The target is large ribosomal subunit protein bL9 from Streptococcus gordonii.

Target sequence: MKVIFLADVKGKGKKGEVKEVPTGYAQNFLIKKNLAKEATAQAIGELRGKQKSEEKAHAELVAEAQAIQAKLAEEATLVEFTEKVGPDGRTFGSITSKKIAEELEKQFGIKLDKRNIKVDSPIRSVGLIDVPVKIYQDITGVINLRVKEG

Starting minibinder sequence: SDARRRELLQELRMTVIAAAFHNPDSEDVFQVFVKVLELEEAVKAGGGGFSPASFEAFFQIIREMKEVARDLGDEDLEEELQELEEELERE

Predicted structure:
């Protein structure tokens, strides 16, 4: 009996694999336990359609992450902060990854996860500062900040 | 109107993309994005209009994503999706 595996079954098949197996094993174990289904022409067509949709979705997420990477690299994408400066020349408040994410969205409409904005210690300096960010998978970017004395 | 519905679908798309970036290991978020793309294709195939089935599917996707947001503990995302659903109800 030809089946489509719905989950990994050690020594027998992997999720999404179409494979011939003994009919009794298929009917009394794999199908009964929802570990596989019969590989009819319709079921194979549905599997291929789903796989194609998932590949497209993954490619579109990658493309969007690359678009964000390019947008962050534009000179106009400069995230501005105005902070009061203390007598030691450092800002009274610190600029955290949370504040960077909030201002990036507010000023440019770009939503990024603060947990992926790489700030080793909160920023208390004025000037131009470049902050790395992980956007999606292996796609990274640089957030350009300008901190001005207010 | 179908034009406003398409704008709201674009908002849903961007919201789910952002959620996928925030939760790269979430299969549930990824599967919602797959459904968003499938709905976009159905609307495109219908000449940019929403059939009763496509309109119902739009609501079902929003409700599914709200449950995913709740399971992730993301209250801001859940609130954003609630507002989107309420806007869609007016269309």

None of these binders was made or assayed, so every structure and binding effect described is a computed prediction.

## Mutant 1

Could p.Ala20His, p.His22Tyr and p.Gly46Ala weaken the starting binder's interaction with the target?

Prediction: Unlikely; they should strengthen it, and this mutant becomes the current lead. In binder helix 1, His20 keeps alanine's contact with target Leu61 and also reaches target Tyr136, forming a hydrogen bond. Binder Tyr22 adds target Lys111 while retaining Leu112, Asp113 and a backbone hydrogen bond to Arg115. Binder position 46, in helix 2, makes no lasting contact either way. The helix 1 edits plausibly explain the gain, though neither is isolated.

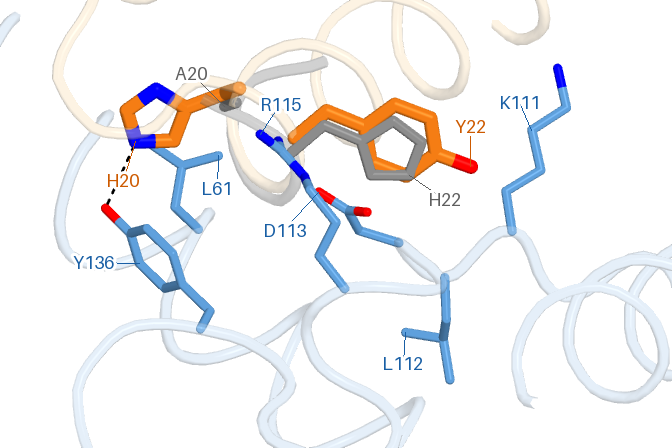
Edits p.His22Tyr and p.Ala20His, with old side chains gray, new ones orange, and target residues including Leu61, Lys111 and Tyr136 blue. Here and below, any dashes link polar atoms that lie close in one sampled model; some don't hold up in repeat predictions, and the text doesn't count them.

## Mutant 2

Would p.Ile17His, p.His20Val and p.Phe33Tyr be a gain or a loss for binding?

Prediction: A large loss, so the current lead stands. Binder Val20 cannot hydrogen-bond through its side chain and loses target Tyr136. Binder His17 gains a hydrogen bond to target Glu64 but gives up Leu61, while Tyr33, in binder helix 2, loses target Glu60. Binder Phe21 also leaves target Leu61 and Ala65, suggesting that new polar contacts compensate poorly for lost nonpolar packing.

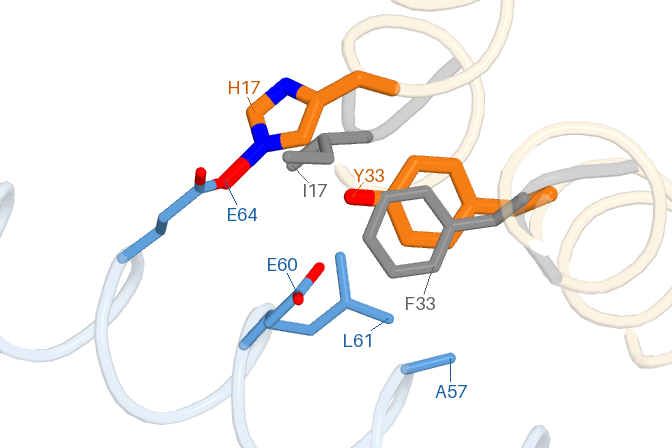
Edits p.Phe33Tyr and p.Ile17His with target Ala57, Glu60, Leu61 and Glu64.

## Mutant 3

Can p.Phe21Ile, p.Tyr22Val and p.Gln31Gly be regarded as beneficial for engaging the target?

Prediction: No, they are highly detrimental and are dropped. Binder Phe21 spans target Leu61, Glu64, Ala65, Ile68 and Tyr136, whereas isoleucine reaches only Ile68. Binder Val22 loses target Asp113 and Arg115, and Gly31 in binder helix 2 forfeits hydrogen bonds to target Lys50 and Glu54. Each side chain shrinks, probably leaving too much of the site uncovered.

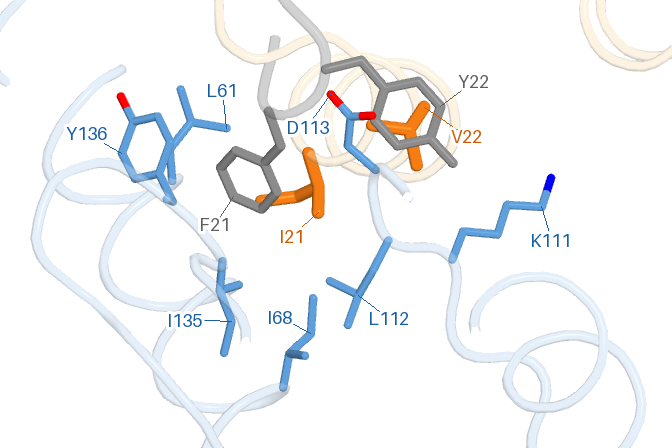
Edits p.Phe21Ile and p.Tyr22Val with target residues including Leu61, Ile68, Asp113 and Tyr136.

## Mutant 4

In which direction do p.Phe21Thr, p.Tyr22Trp and p.Glu80Tyr push binding?

Prediction: Sharply downward, and the current lead is kept. The mutant has no reliable placement on the target, so only the old contacts offer clues. Threonine is probably too small and polar to replace binder Phe21 against target Leu61 and Tyr136. In binder helix 4, Tyr80 lacks the charge that paired glutamate with target Lys111.

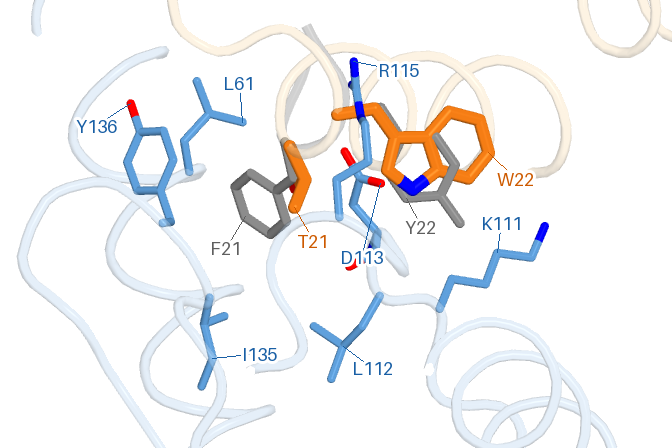
Edits p.Phe21Thr and p.Tyr22Trp with target residues including Leu61, Lys111 and Tyr136.

## Mutant 5

If a mutant with p.Tyr22Asp, p.Phe30Asn and p.Phe33Lys were built, would it bind better than the current lead?

Prediction: Probably not; it would fall far short, and it is set aside. In the current lead, Phe30 and Phe33 of helix 2 cover target Ala57 and Leu61, a nonpolar patch that polar replacements should suit poorly. Binder Asp22 could also repel target Asp113. These remain inferences, since the mutant's bound arrangement is uncertain.

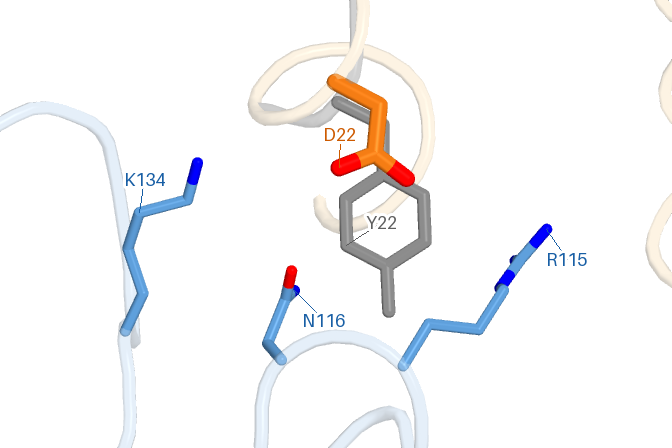
Edit p.Tyr22Asp, with the old binder laid onto the new pose, and target Arg115, Asn116 and Lys134.

## Mutant 6

Could p.Ala18Pro and p.Phe30Leu weaken the interaction with the target?

Prediction: Yes, they likely weaken it, and neither is kept. Binder Leu30 still meets target Glu54 and His58 but misses Ala57 and Leu61, which the phenyl ring reached. Binder Pro18 retains target Lys111, yet proline lacks a backbone amide hydrogen and may distort helix 1. Nearby, binder Phe21 exchanges target Glu64 and Ile68 for Ile135. Either edit could be responsible.

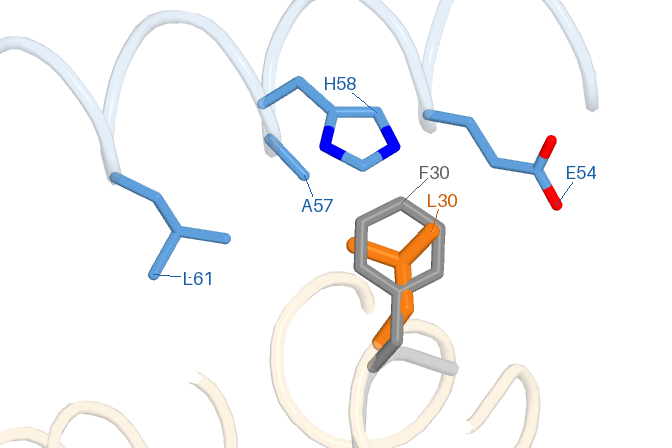
Edit p.Phe30Leu with target Glu54, Ala57, His58 and Leu61.

## Mutant 7

Would p.Ile17Lys, p.Phe21Thr and p.Phe30Leu be a gain or a loss for binding?

Prediction: A heavy loss, leaving the current lead in place. The original binder residues all touch target Leu61, closing around it from helices 1 and 2. Substituting charged, polar and smaller side chains probably dismantles this hydrophobic cluster, although no dependable complex emerges to show the new contacts.

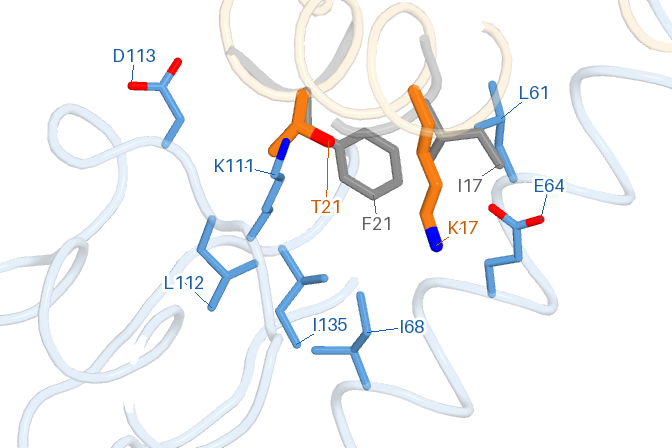
Edits p.Phe21Thr and p.Ile17Lys with target residues including Leu61, Glu64 and Ile68.

## Mutant 8

Can p.Met14Arg, p.Ile17Val and p.Val34Ile be regarded as beneficial for engaging the target?

Prediction: Yes, slightly, and all three enter the current lead. In binder helix 2, the longer Ile34 keeps target Glu54 and adds Ala57. Binder Val17 preserves contact with target Leu61 and Glu64, while binder Arg14 finds no stable partner where methionine grazed Glu64. Extra nonpolar contact at position 34 may explain the small gain, though binder Phe21 loses target Ile68.

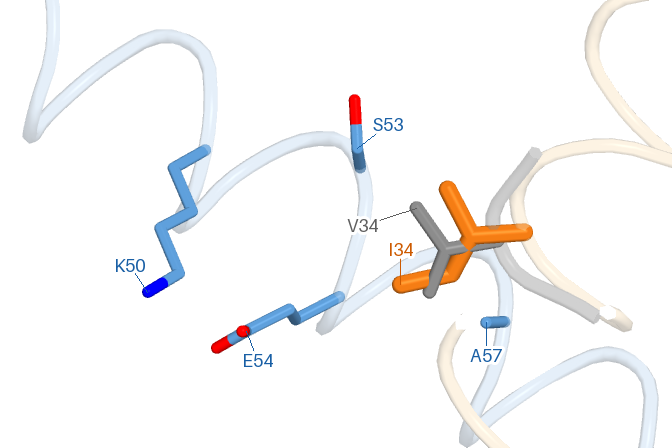
Edit p.Val34Ile with target Lys50, Ser53, Glu54 and Ala57.

## Mutant 9

In which direction do p.Gln10Arg, p.Thr15Ile and p.Leu37Arg push binding?

Prediction: Nowhere much; it stays about level, and the current lead remains. Arg37 in binder helix 2 adds a salt bridge to target Glu60, binder Ile15 rests more fully against target Lys111, and binder position 10 stays unengaged. Elsewhere, binder Arg14 pairs with target Glu105, but binder Glu41 loses its salt bridge to target Lys56 and binder Ile34 leaves target Ala57. Gains and losses appear to cancel.

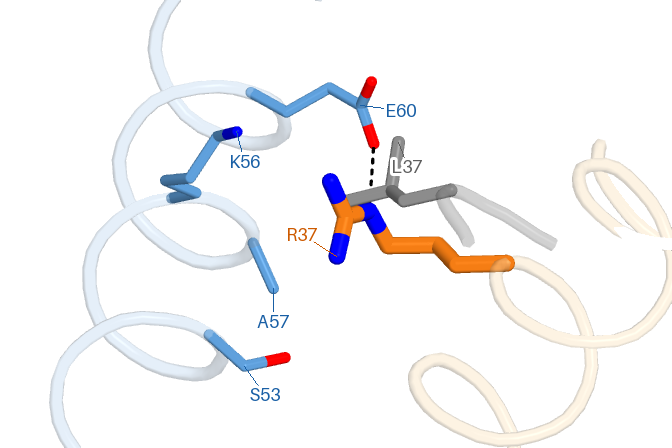
Edit p.Leu37Arg with target Ser53, Lys56, Ala57 and Glu60.

## Mutant 10

Assuming a mutant with p.Val17Tyr, p.Phe30Val and p.Phe33Leu were built, would it beat the current lead at binding?

Prediction: Probably not; it would trail badly and is discarded. Its position on the target cannot be assigned with confidence. Both helix 2 replacements remain hydrophobic, so the rings' size and shape may matter around target Ala57 and Leu61. Alternatively, bulky binder Tyr17 may crowd the space valine fills beside target Leu61 and Glu64.

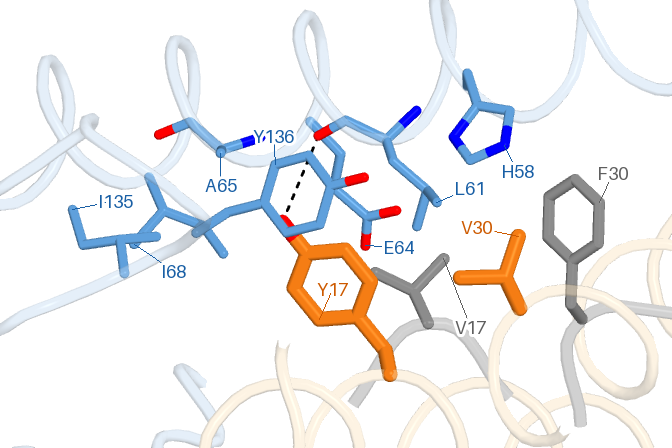
Edits p.Val17Tyr and p.Phe30Val with target residues including His58, Leu61 and Glu64.

## Mutant 11

Could p.Arg13His and p.Leu37Lys weaken the interaction with the target?

Prediction: Unlikely; they should strengthen it, and both join the current lead. In binder helix 1, His13 replaces arginine's salt bridges to target Glu60 and Glu64 with a hydrogen bond and close contact to Glu64. Binder Lys37 trades leucine's contacts with target Ala57 and Glu60 for a salt bridge to Glu60. Giving each glutamate its own partner may help, and unlike in mutant 9, binder Glu41 stays paired with target Lys56.

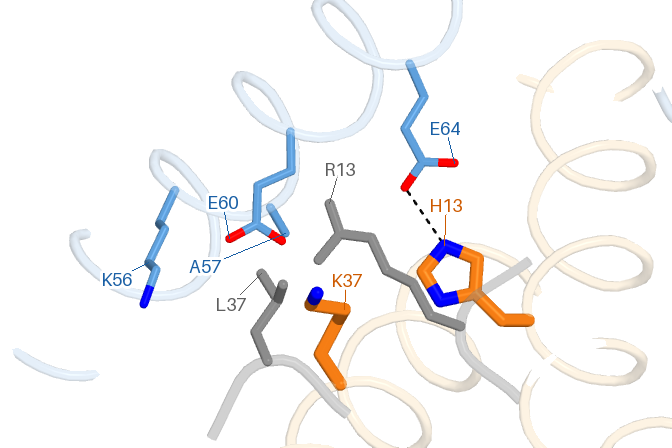
Edits p.Arg13His and p.Leu37Lys with target Lys56, Ala57, Glu60 and Glu64.

## Mutant 12

Would p.His20Tyr, p.Tyr22Asn and p.Lys37Val be a gain or a loss for binding?

Prediction: A large loss, so none is carried forward. Binder Tyr20 still touches target Leu61 and Tyr136 but lacks histidine's hydrogen bond. In the current lead, Tyr22 now lies along target Asp113, Arg115 and Asn116; asparagine holds only Asp113, albeit with a hydrogen bond. Uncharged binder Val37 merely brushes target Glu60, losing the salt bridge. All three changes may contribute.

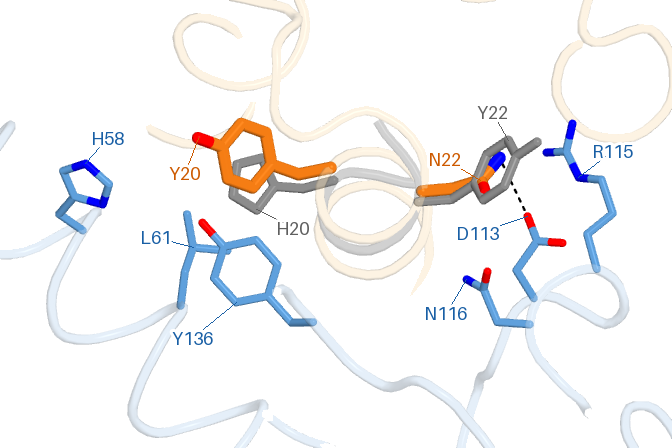
Edits p.Tyr22Asn and p.His20Tyr with target residues including Leu61, Asp113, Arg115 and Tyr136.

## Mutant 13

Can p.Arg14Met and p.Tyr22His be regarded as beneficial for engaging the target?

Prediction: No, they are essentially inconsequential, and the current lead is unchanged. Binder Arg14 now touches target Lys111, and methionine does likewise. Binder His22 stays against target Asp113 and Arg115 and hydrogen-bonds to Arg115 and Asn116. Both edits restore starting residues, suggesting that either polar ring serves at position 22 and that charge at 14 is dispensable.

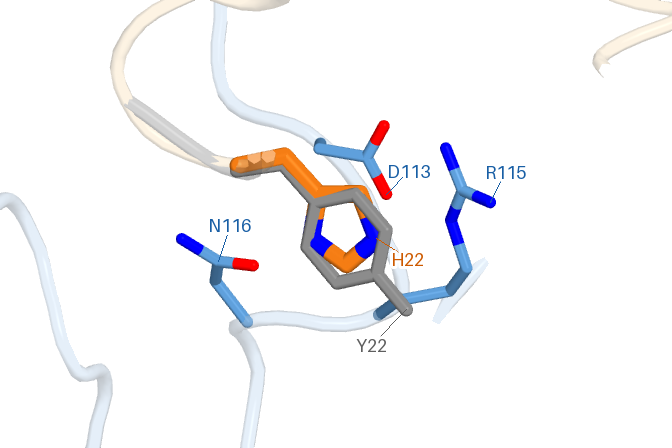
Edit p.Tyr22His with target Asp113, Arg115 and Asn116.

## Mutant 14

In which direction do p.Ala18Asn and p.Tyr22Arg push binding?

Prediction: Steeply downward, so both are rejected. Binder Ala18 sits against target Lys111 and Leu112, where a larger polar residue may not fit. Binder Arg22 would replace a ring with a positive charge near target Arg115, inviting repulsion. Without a trustworthy bound structure, both explanations are tentative.

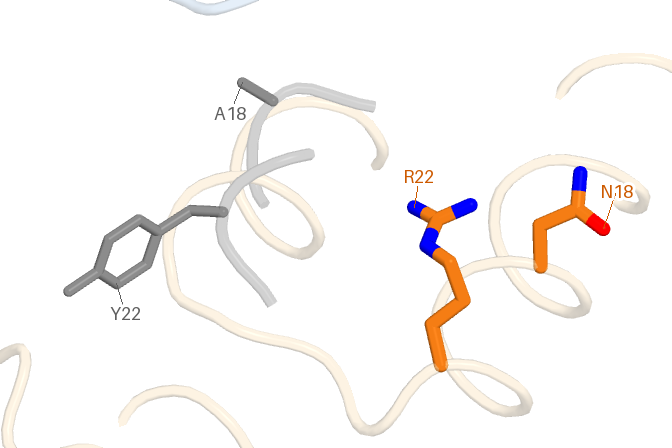
Edits p.Tyr22Arg and p.Ala18Asn, with the old binder laid onto the new pose and no target residue close enough to draw.

## Mutant 15

If a mutant with p.His13Arg, p.Arg14Met and p.Gln31Glu were built, would it bind better than the current lead?

Prediction: Probably not; they would be about even, so the current lead stays. Binder Arg13 engages target Glu64 through a salt bridge in place of histidine's hydrogen bond, and binder Met14 retains target Lys111. Binder Glu31 loses glutamine's hydrogen bond to target Glu54, but binder Glu27 also ceases to sit near that like charge, perhaps offsetting the cost. Tolerance of Arg13 hints that Lys37 mattered more in mutant 11, without isolating it.

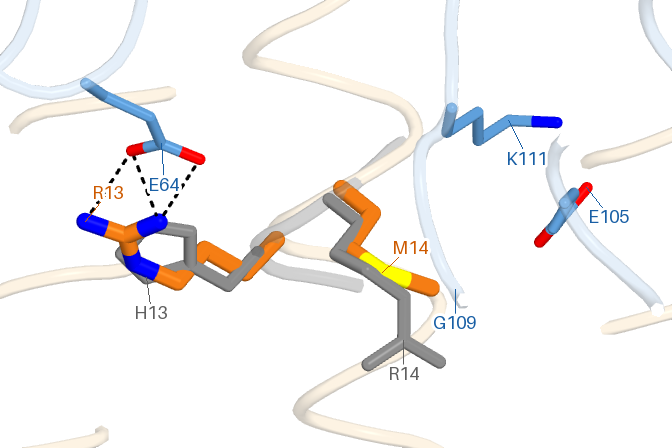
Edits p.Arg14Met and p.His13Arg with target Glu64, Glu105, Gly109 and Lys111.

## Mutant 16

Could p.His20Val, p.Tyr22Arg and p.Glu67Arg weaken the interaction with the target?

Prediction: Yes, they likely weaken it severely, and they are not adopted. No convincing binding mode appears. Valine cannot supply binder His20's hydrogen bond to target Tyr136, and binder Arg22 again risks repelling target Arg115. Glu67, in binder helix 3, has no persistent target partner, so contacts do not explain any effect of replacing it.

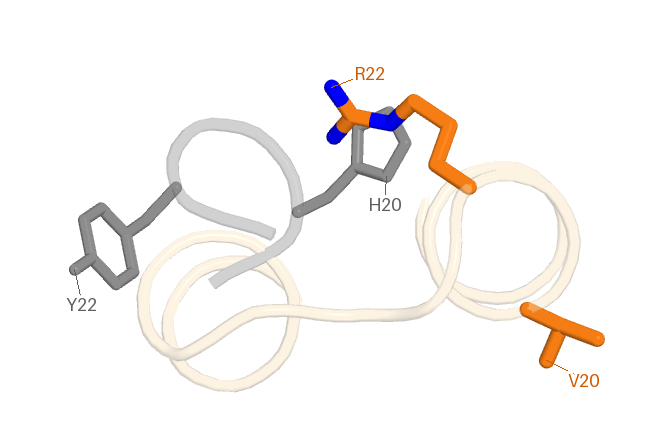
Edits p.Tyr22Arg and p.His20Val, with the old binder overlaid on the new pose and no target residue near enough to show.

## What the target favors

Mutant 11 is the best design overall, with a confidently modelled interface and far better predicted binding than the start. It carries p.Arg13His, p.Met14Arg, p.Ile17Val, p.Ala20His, p.His22Tyr, p.Val34Ile, p.Leu37Lys and p.Gly46Ala.

Final sequence: SDARRRELLQELHRTVVAAHFYNPDSEDVFQVFIKVKELEEAVKAAGGGFSPASFEAFFQIIREMKEVARDLGDEDLEEELQELEEELERE

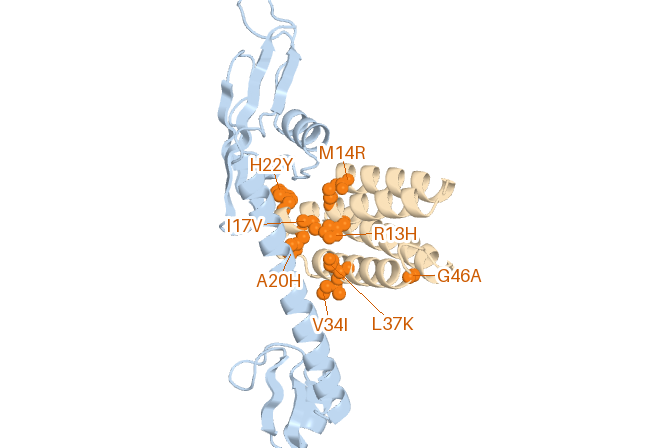
The final complex, with the target pale blue, the binder pale orange, and side chains that differ from the start as orange spheres.

The predictions favor a hydrophobic core around target Leu61 and Ala57: phenylalanines at binder positions 21, 30 and 33, supported by valine or isoleucine at 17 and 34. Beside it, they favor binder His20 hydrogen-bonding to target Tyr136, a small Ala18, and tyrosine or histidine at 22 against target Asp113 and Arg115.

Around the edge, they favor complementary partners: binder Lys37 for target Glu60, histidine or arginine at binder position 13 for target Glu64, and binder Glu41, Asp74, Asp76 and Glu80 for target Lys56, Arg115, Lys114 and Lys111, respectively.

Because the edits came in groups, preferences at single positions are inferred. With that caution, the predictions argue against smaller or more polar replacements for the binder's phenylalanines, proline or asparagine at 18, arginine at 22, and gaining a polar contact at the expense of packing around target Leu61.